# Mutating a minibinder against a TPR-like protein

The target was a tetratricopeptide repeat (TPR)-like superfamily protein from Pentapetalae.

Target sequence: MSCIITHRLEDSSQLSTNILSDALRSLDLLRSVLHPYNKKVAEVEDYLAQTFCSIGELQHARNHCQASIKILEKLYGHDHIVIGNELVKLASIQLSLGEPTFEESRNRINLIFSHHYGSHVDIIFPHLQFLKRGL

Starting binder: MSEVKITEEKIKKVKENAENFFEELAKEADFKSEEEKKLFEDVKKTLIRAIMKLAREKLERQKKQQ

The two are predicted to dock like this:
Amino acid sequence: MSCIITHRLEDSSQLSTNILSDALRSLDLLRSVLHPYNKKVAEVEDYLAQTFCSIGELQHARNHCQASIKILEKLYGHDHIVIGNELVKLASIQLSLGEPTFEESRNRINLIFSHHYGSHVDIIFPHLQFLKRGL
Amino acid sequence: MSEVKITEEKIKKVKENAENFFEELAKEADFKSEEEKKLFEDVKKTLIRAIMKLAREKLERQKKQQ
């Protein structure tokens, strides 16, 4: 047992380009042991998105932010304000990447926030002004 | 799109923040078995190693471009 485990850890050079793949597979295994819509898994995905942003890995950050949102949608529903807040994070990443999917996220944020706050979203949430920038 | 500048200090902070995050998450977890605890530890180690590897690769790339 310990010999096999030690062998895997020491053989990390073969996995240098695939270490992230293995990490994502490990996260999938954690989901299979816990309920697939576990709030703690969503917290890990959100943390990974923030961490990848901090080291400039924006494609990975977007992917993990999307994974977090999928879990939260199942927990809270498609139109909950929590989803709106997470979509703001996703839109920021998409804007930085120059991706056209930014527009879909922006439109969805506007629908959720308008549902909850009406036409006064800009007054209530001035920090969302970046959503008005065109690509 | 401008790239984030990676430093040795940032790599150290990223590692510390990751270790703290998973430590706090483990305190909140209600693991039902030693197998779940071991799986969580393996996920933690694999994720931190992957993040650190990517960050160090970026740092080395920055040094070679200077």

All structures and binding effects described here were predicted by computation, and none was measured in a laboratory.

## V to T at position 43, A to W at position 50

Computed binding went down relative to the starting design, the first baseline. In the binder's second helix, V43 had rested against target S26 and L30, and A50 against target I19. The mutant could not be placed reliably on the target. Tryptophan may have been too bulky, or threonine too polar beside a leucine.

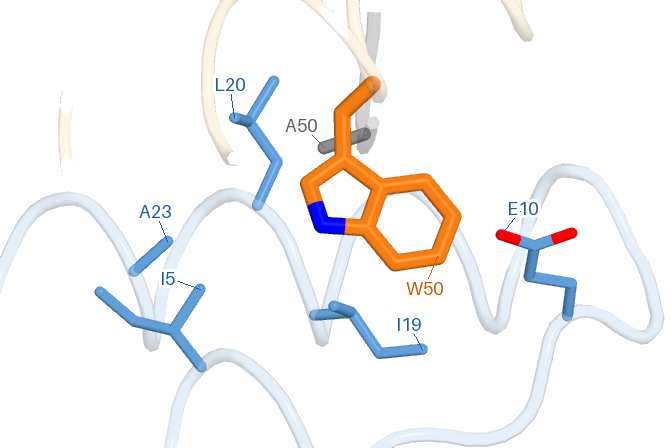
A to W at position 50, with the old side chain gray, the new one orange and target residues, including I19, L20 and A23, blue. Dashes in these pictures mark polar contacts in a single prediction; the description keeps to bonds found in a majority of the models.

## S to N at position 2, N to S at position 17

This pair raised computed binding and became the baseline. Binder position 2 made no lasting contact in either form. In the first helix, S17 kept the backbone hydrogen bond that N17 had made to target Y47 and added another hydrogen bond to that tyrosine. Binder K53 also gained contact with target L15. Serine's short hydroxyl side chain plausibly suited Y47, although neither mutation was tested alone.

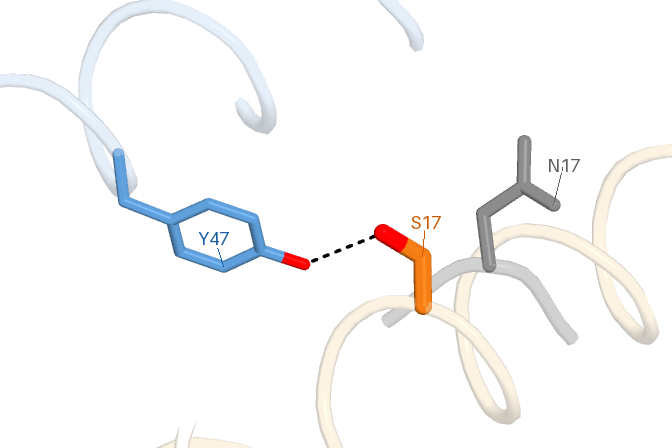
N to S at position 17, beside target Y47.

## E to Y at position 28, F to Y at position 40

Computed binding fell sharply, and the baseline stayed. Binder E28 had sat near the like-charged target E43, so removing its charge might have seemed helpful, but it had also formed a salt bridge with target K40 in the starting design. Binder F40 had touched target L30, where an added hydroxyl might be costly to bury. With no dependable model of the complex, neither explanation could be checked.

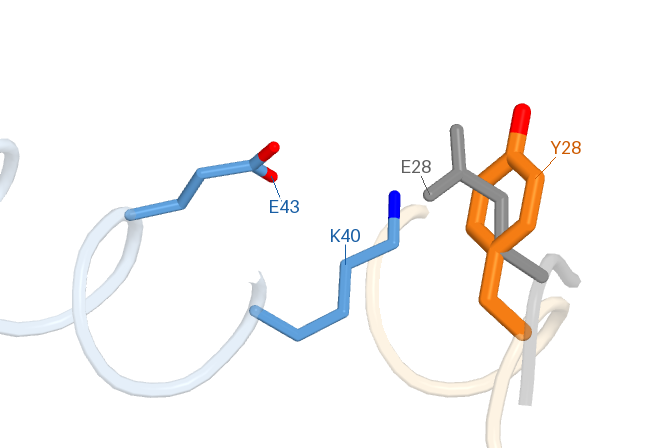
E to Y at position 28, with target K40 and E43.

## S to L at position 17, L to K at position 54

The mutant was dropped after a large fall in computed binding. Leucine could not offer serine's side-chain hydrogen bond to target Y47, and lysine put a charge where binder L54 had met target F52. Either could have hurt, but the mutant's placement was too uncertain to reveal new contacts.

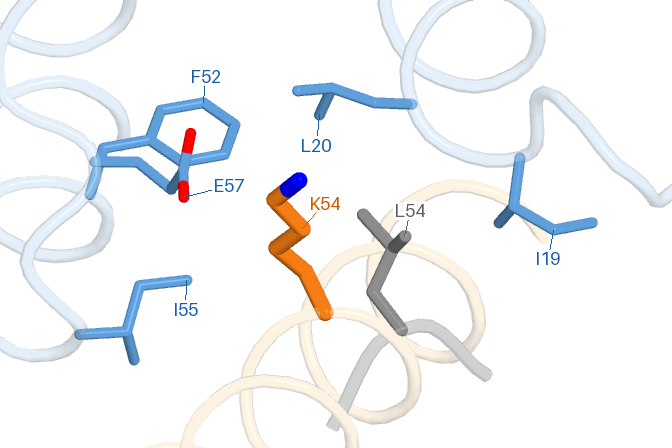
L to K at position 54, near target I19, L20, F52 and I55.

## S to T at position 17, L to I at position 25

Computed binding went far down despite the conservative chemistry, and neither mutation was kept. Binder S17 had hydrogen-bonded to target Y47, and binder L25 had lain against target K40. No trustworthy bound arrangement emerged. Both replacements branch close to the backbone, which may have strained the first helix or spoiled its fit.

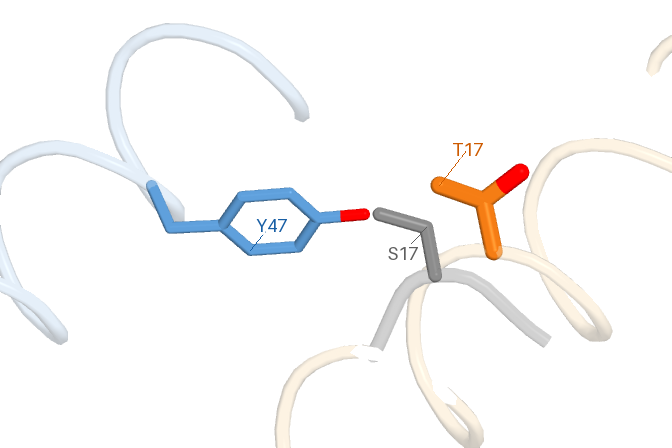
S to T at position 17, next to target Y47.

## F to R at position 21, L to W at position 54

A steep drop in computed binding left the baseline in place. Binder F21 had covered target V44 and Y47, while binder L54 had contacted target F52. The mutant's contacts could not be established. Arginine probably suited the nonpolar patch poorly, and tryptophan may have crowded its neighbours.

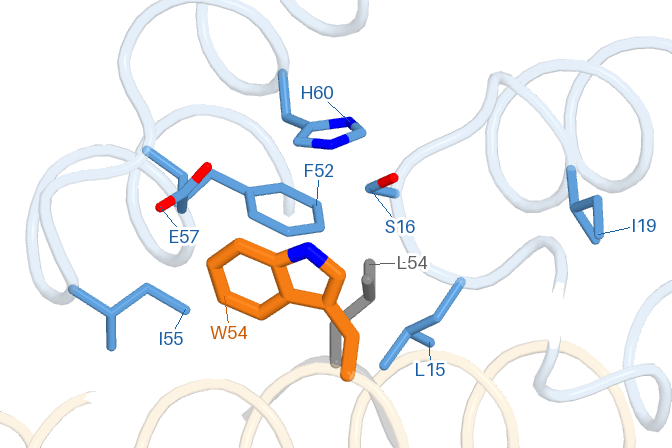
L to W at position 54, among target residues including I19, F52 and I55.

## E to W at position 3, A to W at position 55

These tryptophans lowered computed binding and were discarded. Binder position 3 held no stable contact before or after. W55 kept alanine's contact with target I55 and reached target S54, and binder F21 and I51 gained contacts too. However, binder V4 and I6 lost their hold on target I55, and V4 also left target G56. The larger ring at position 55 may have displaced this N-terminal loop.

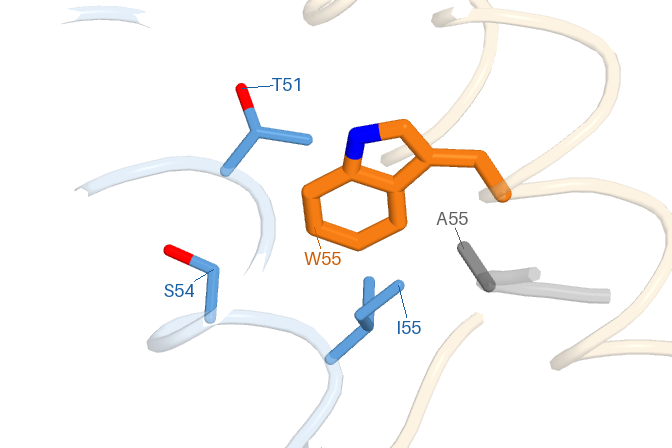
A to W at position 55, with target T51, S54 and I55.

## E to I at position 28, L to Y at position 39

Computed binding dropped far below the baseline, which was retained. Binder L39 had nestled against target L29 and V33, a patch that may not accommodate tyrosine. Removing the negative charge of binder E28 near target E43 again came with a loss. No reliable complex was predicted, so the cause remained open.

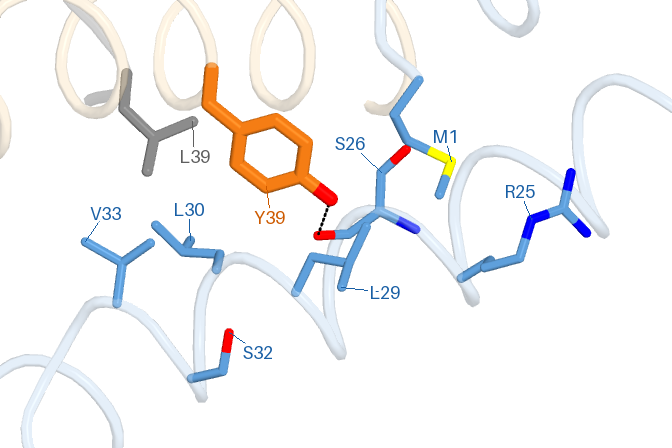
L to Y at position 39, near target L29, L30 and V33.

## F to L at position 31, F to K at position 40

This mutant was set aside because computed binding went down heavily. Binder F31, in the loop between the helices, had touched target V33, and binder F40 had touched target L30. Shrinking one hydrophobic side chain and charging the other probably disrupted this nonpolar cluster, though the new arrangement was unresolved.

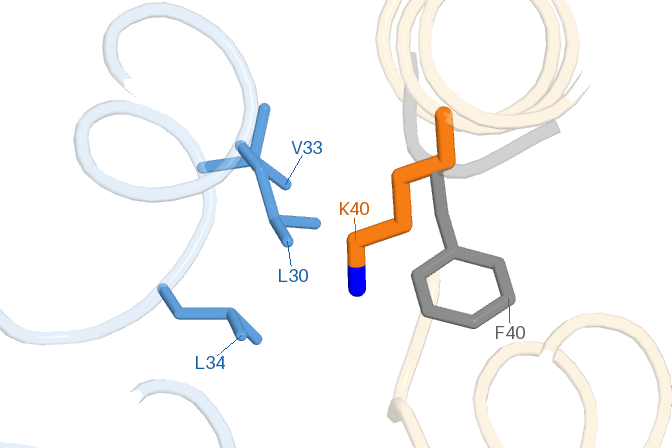
F to K at position 40, with target L30, L34 and V33.

## L to F at position 25, K to S at position 58

Computed binding declined, so the baseline held. Binder F25 reached target L34 and V44 as well as leucine's partner, K40. Binder K58 had lain along target I55, G56 and E57, forming a salt bridge with the last; serine instead hydrogen-bonded to that glutamate and the I55 backbone. Binder R61 took up a salt bridge with target E57, while binder T46 left target D22. Losing lysine's long side chain may have outweighed the gains.

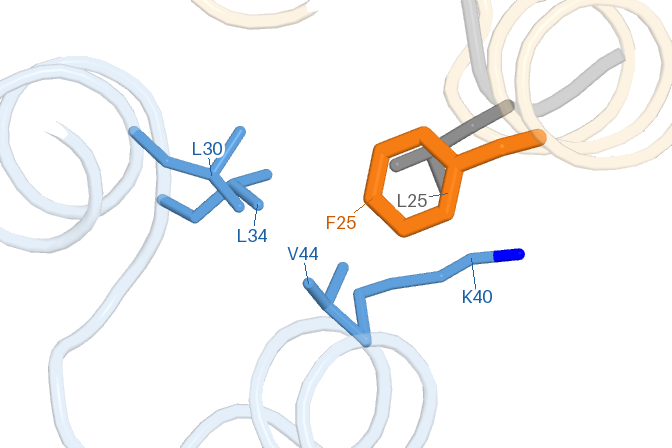
L to F at position 25, with target L30, L34, K40 and V44.

## M to S at position 1, E to H at position 57

Computed binding went up, and both mutations were carried forward. Neither original residue had engaged the target consistently. Binder S1 still did not, and H57 only grazed target L15. Some packing was lost elsewhere, including binder I51 against target F52, so the contacts did not explain the improvement.

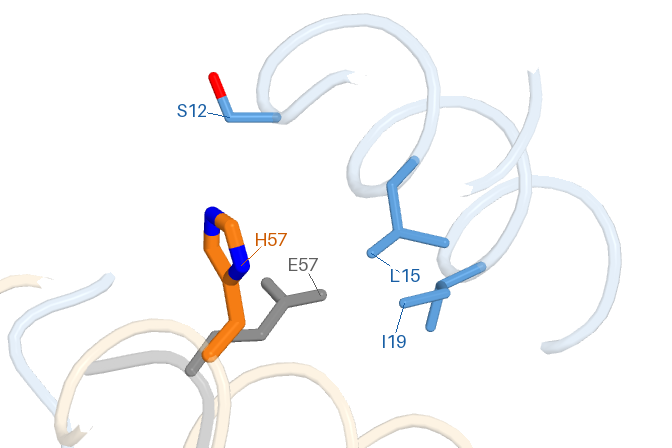
E to H at position 57, near target S12, L15 and I19.

## L to K at position 39, R to E at position 61

The result was a large decrease in computed binding, and the pair was rejected. Binder K39 lost leucine's contacts with target L29 and V33, whereas position 61 had no regular partner either way. Other contacts shifted, with binder V43 leaving target S26 and binder I51 and L54 gaining target F52. The likeliest cost was replacing a hydrophobic contact with a charge.

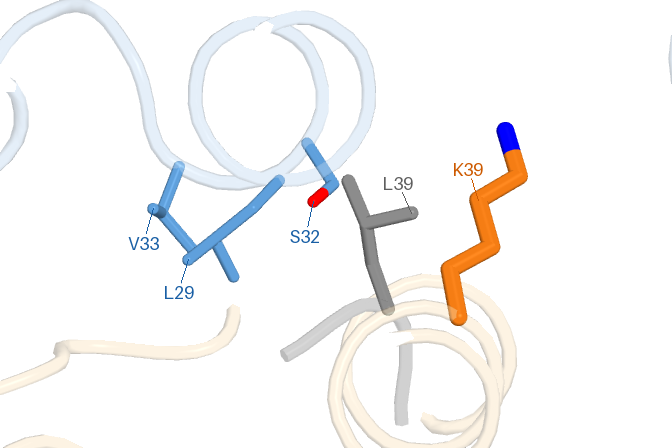
L to K at position 39, with target L29, S32 and V33.

## F to H at position 31, K to A at position 64

Computed binding was essentially unchanged, and the baseline stayed. Binder F31 no longer contacted the target persistently in this baseline, nor did K64 or either replacement, which may explain the tolerance. New contacts from binder L39 to target L30 and binder F40 to target K40 brought no evident benefit.

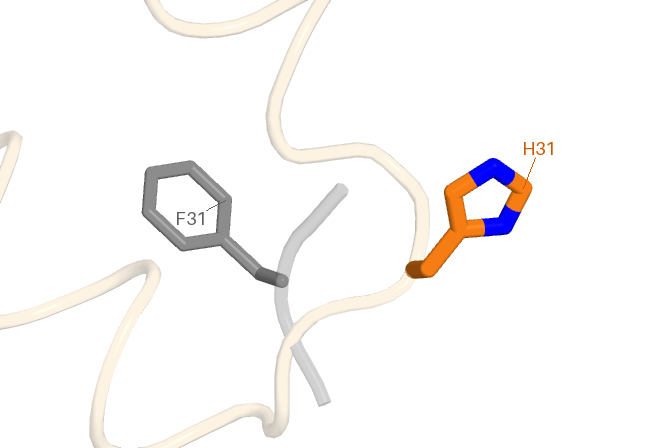
F to H at position 31, with the old binder overlaid on the new pose and no target residue near enough to draw.

## V to A at position 43, I to L at position 51

Together these brought computed binding down, and neither was adopted. Binder A43 kept valine's contact with target L30 but exchanged target S26 for L29. Binder L51 kept target T51 and added F52. Further contacts appeared elsewhere, so the loss had no obvious structural explanation, although alanine may have filled the space less snugly than valine.

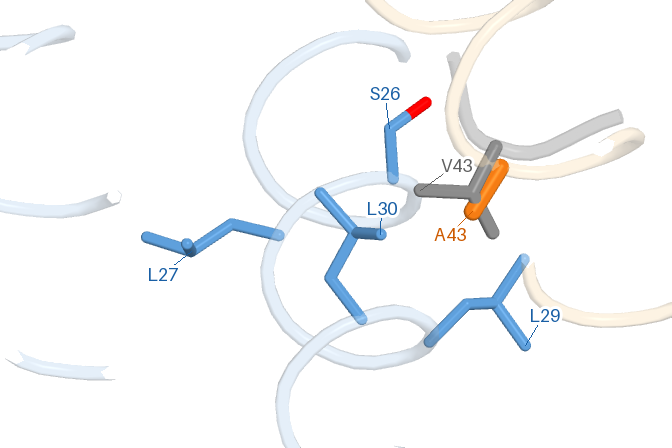
V to A at position 43, with target S26, L27, L29 and L30.

## L to K at position 47, I to V at position 51

Computed binding fell a long way, leaving the baseline intact. Binder L47 had sat against target A23; lysine instead met target L48, and the binder shifted on the target. Binder V51 kept target T51 and added F52, while binder K53 lost target I19. A charge in the hydrophobic middle of the interface plausibly forced the rearrangement.

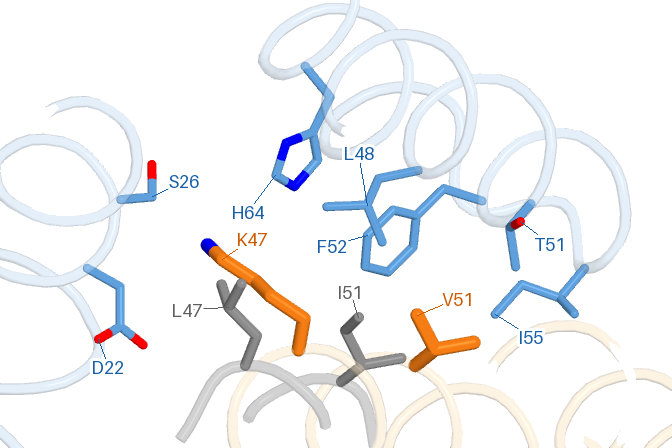
L to K at position 47 and I to V at position 51, with target residues including L48, T51 and F52.

## A to V at position 29, A to S at position 50

Computed binding rose, and the mutant became the baseline. Where binder A29 had lacked a stable partner, valine reached from the loop to target L34. Binder A50 had only brushed target I19 and A23, whereas serine settled against A23. Both modest enlargements may have filled gaps, but their contributions were not separated.

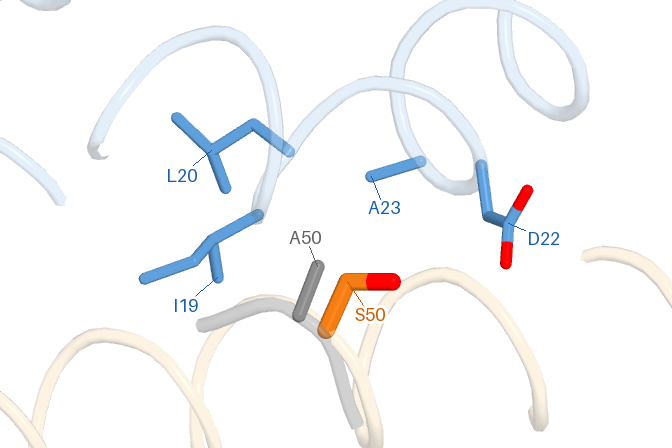
A to S at position 50, with target I19, L20, D22 and A23.

## What this target wants from a binder

That last mutant was the best design, with computed binding far above the start. It carried M to S at position 1, S to N at position 2, N to S at position 17, A to V at position 29, A to S at position 50 and E to H at position 57.

Final binder: SNEVKITEEKIKKVKESAENFFEELAKEVDFKSEEEKKLFEDVKKTLIRSIMKLARHKLERQKKQQ

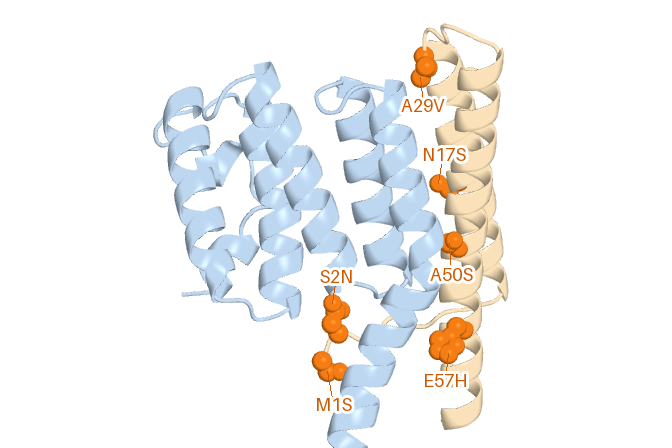
The final complex, with the target pale blue, the binder pale orange and side chains that differ from the start as orange spheres.

Because mutations came in pairs, preferences at single positions remained inferences. The predictions favored a hydrophobic binder face: F21 and F22 against target V44, L39 against target V33, F40 against target L30, V43 against target S26, L47 against target A23, I51 against target T51, and L54 among target I19, L20 and I55. At the edges, they favored aliphatic side chains, with binder V4 and I6 on target I55, L25 on target K40 and V29 on target L34.

The favored polar residues were a small serine at position 17 bonding to target Y47, another at position 50 beside target A23, and histidine at position 57 against target L15 and I19. Binder E28 and K58 supplied salt bridges to target K40 and E57, respectively.

The predictions disfavored mutants with positive charges at binder positions 21, 39, 40, 47 or 54, tryptophan at 50, 54 or 55, or tyrosine at 28, 39 or 40. Even conservative swaps at the interface could lower computed binding, and extra contacts alone did not guarantee a gain.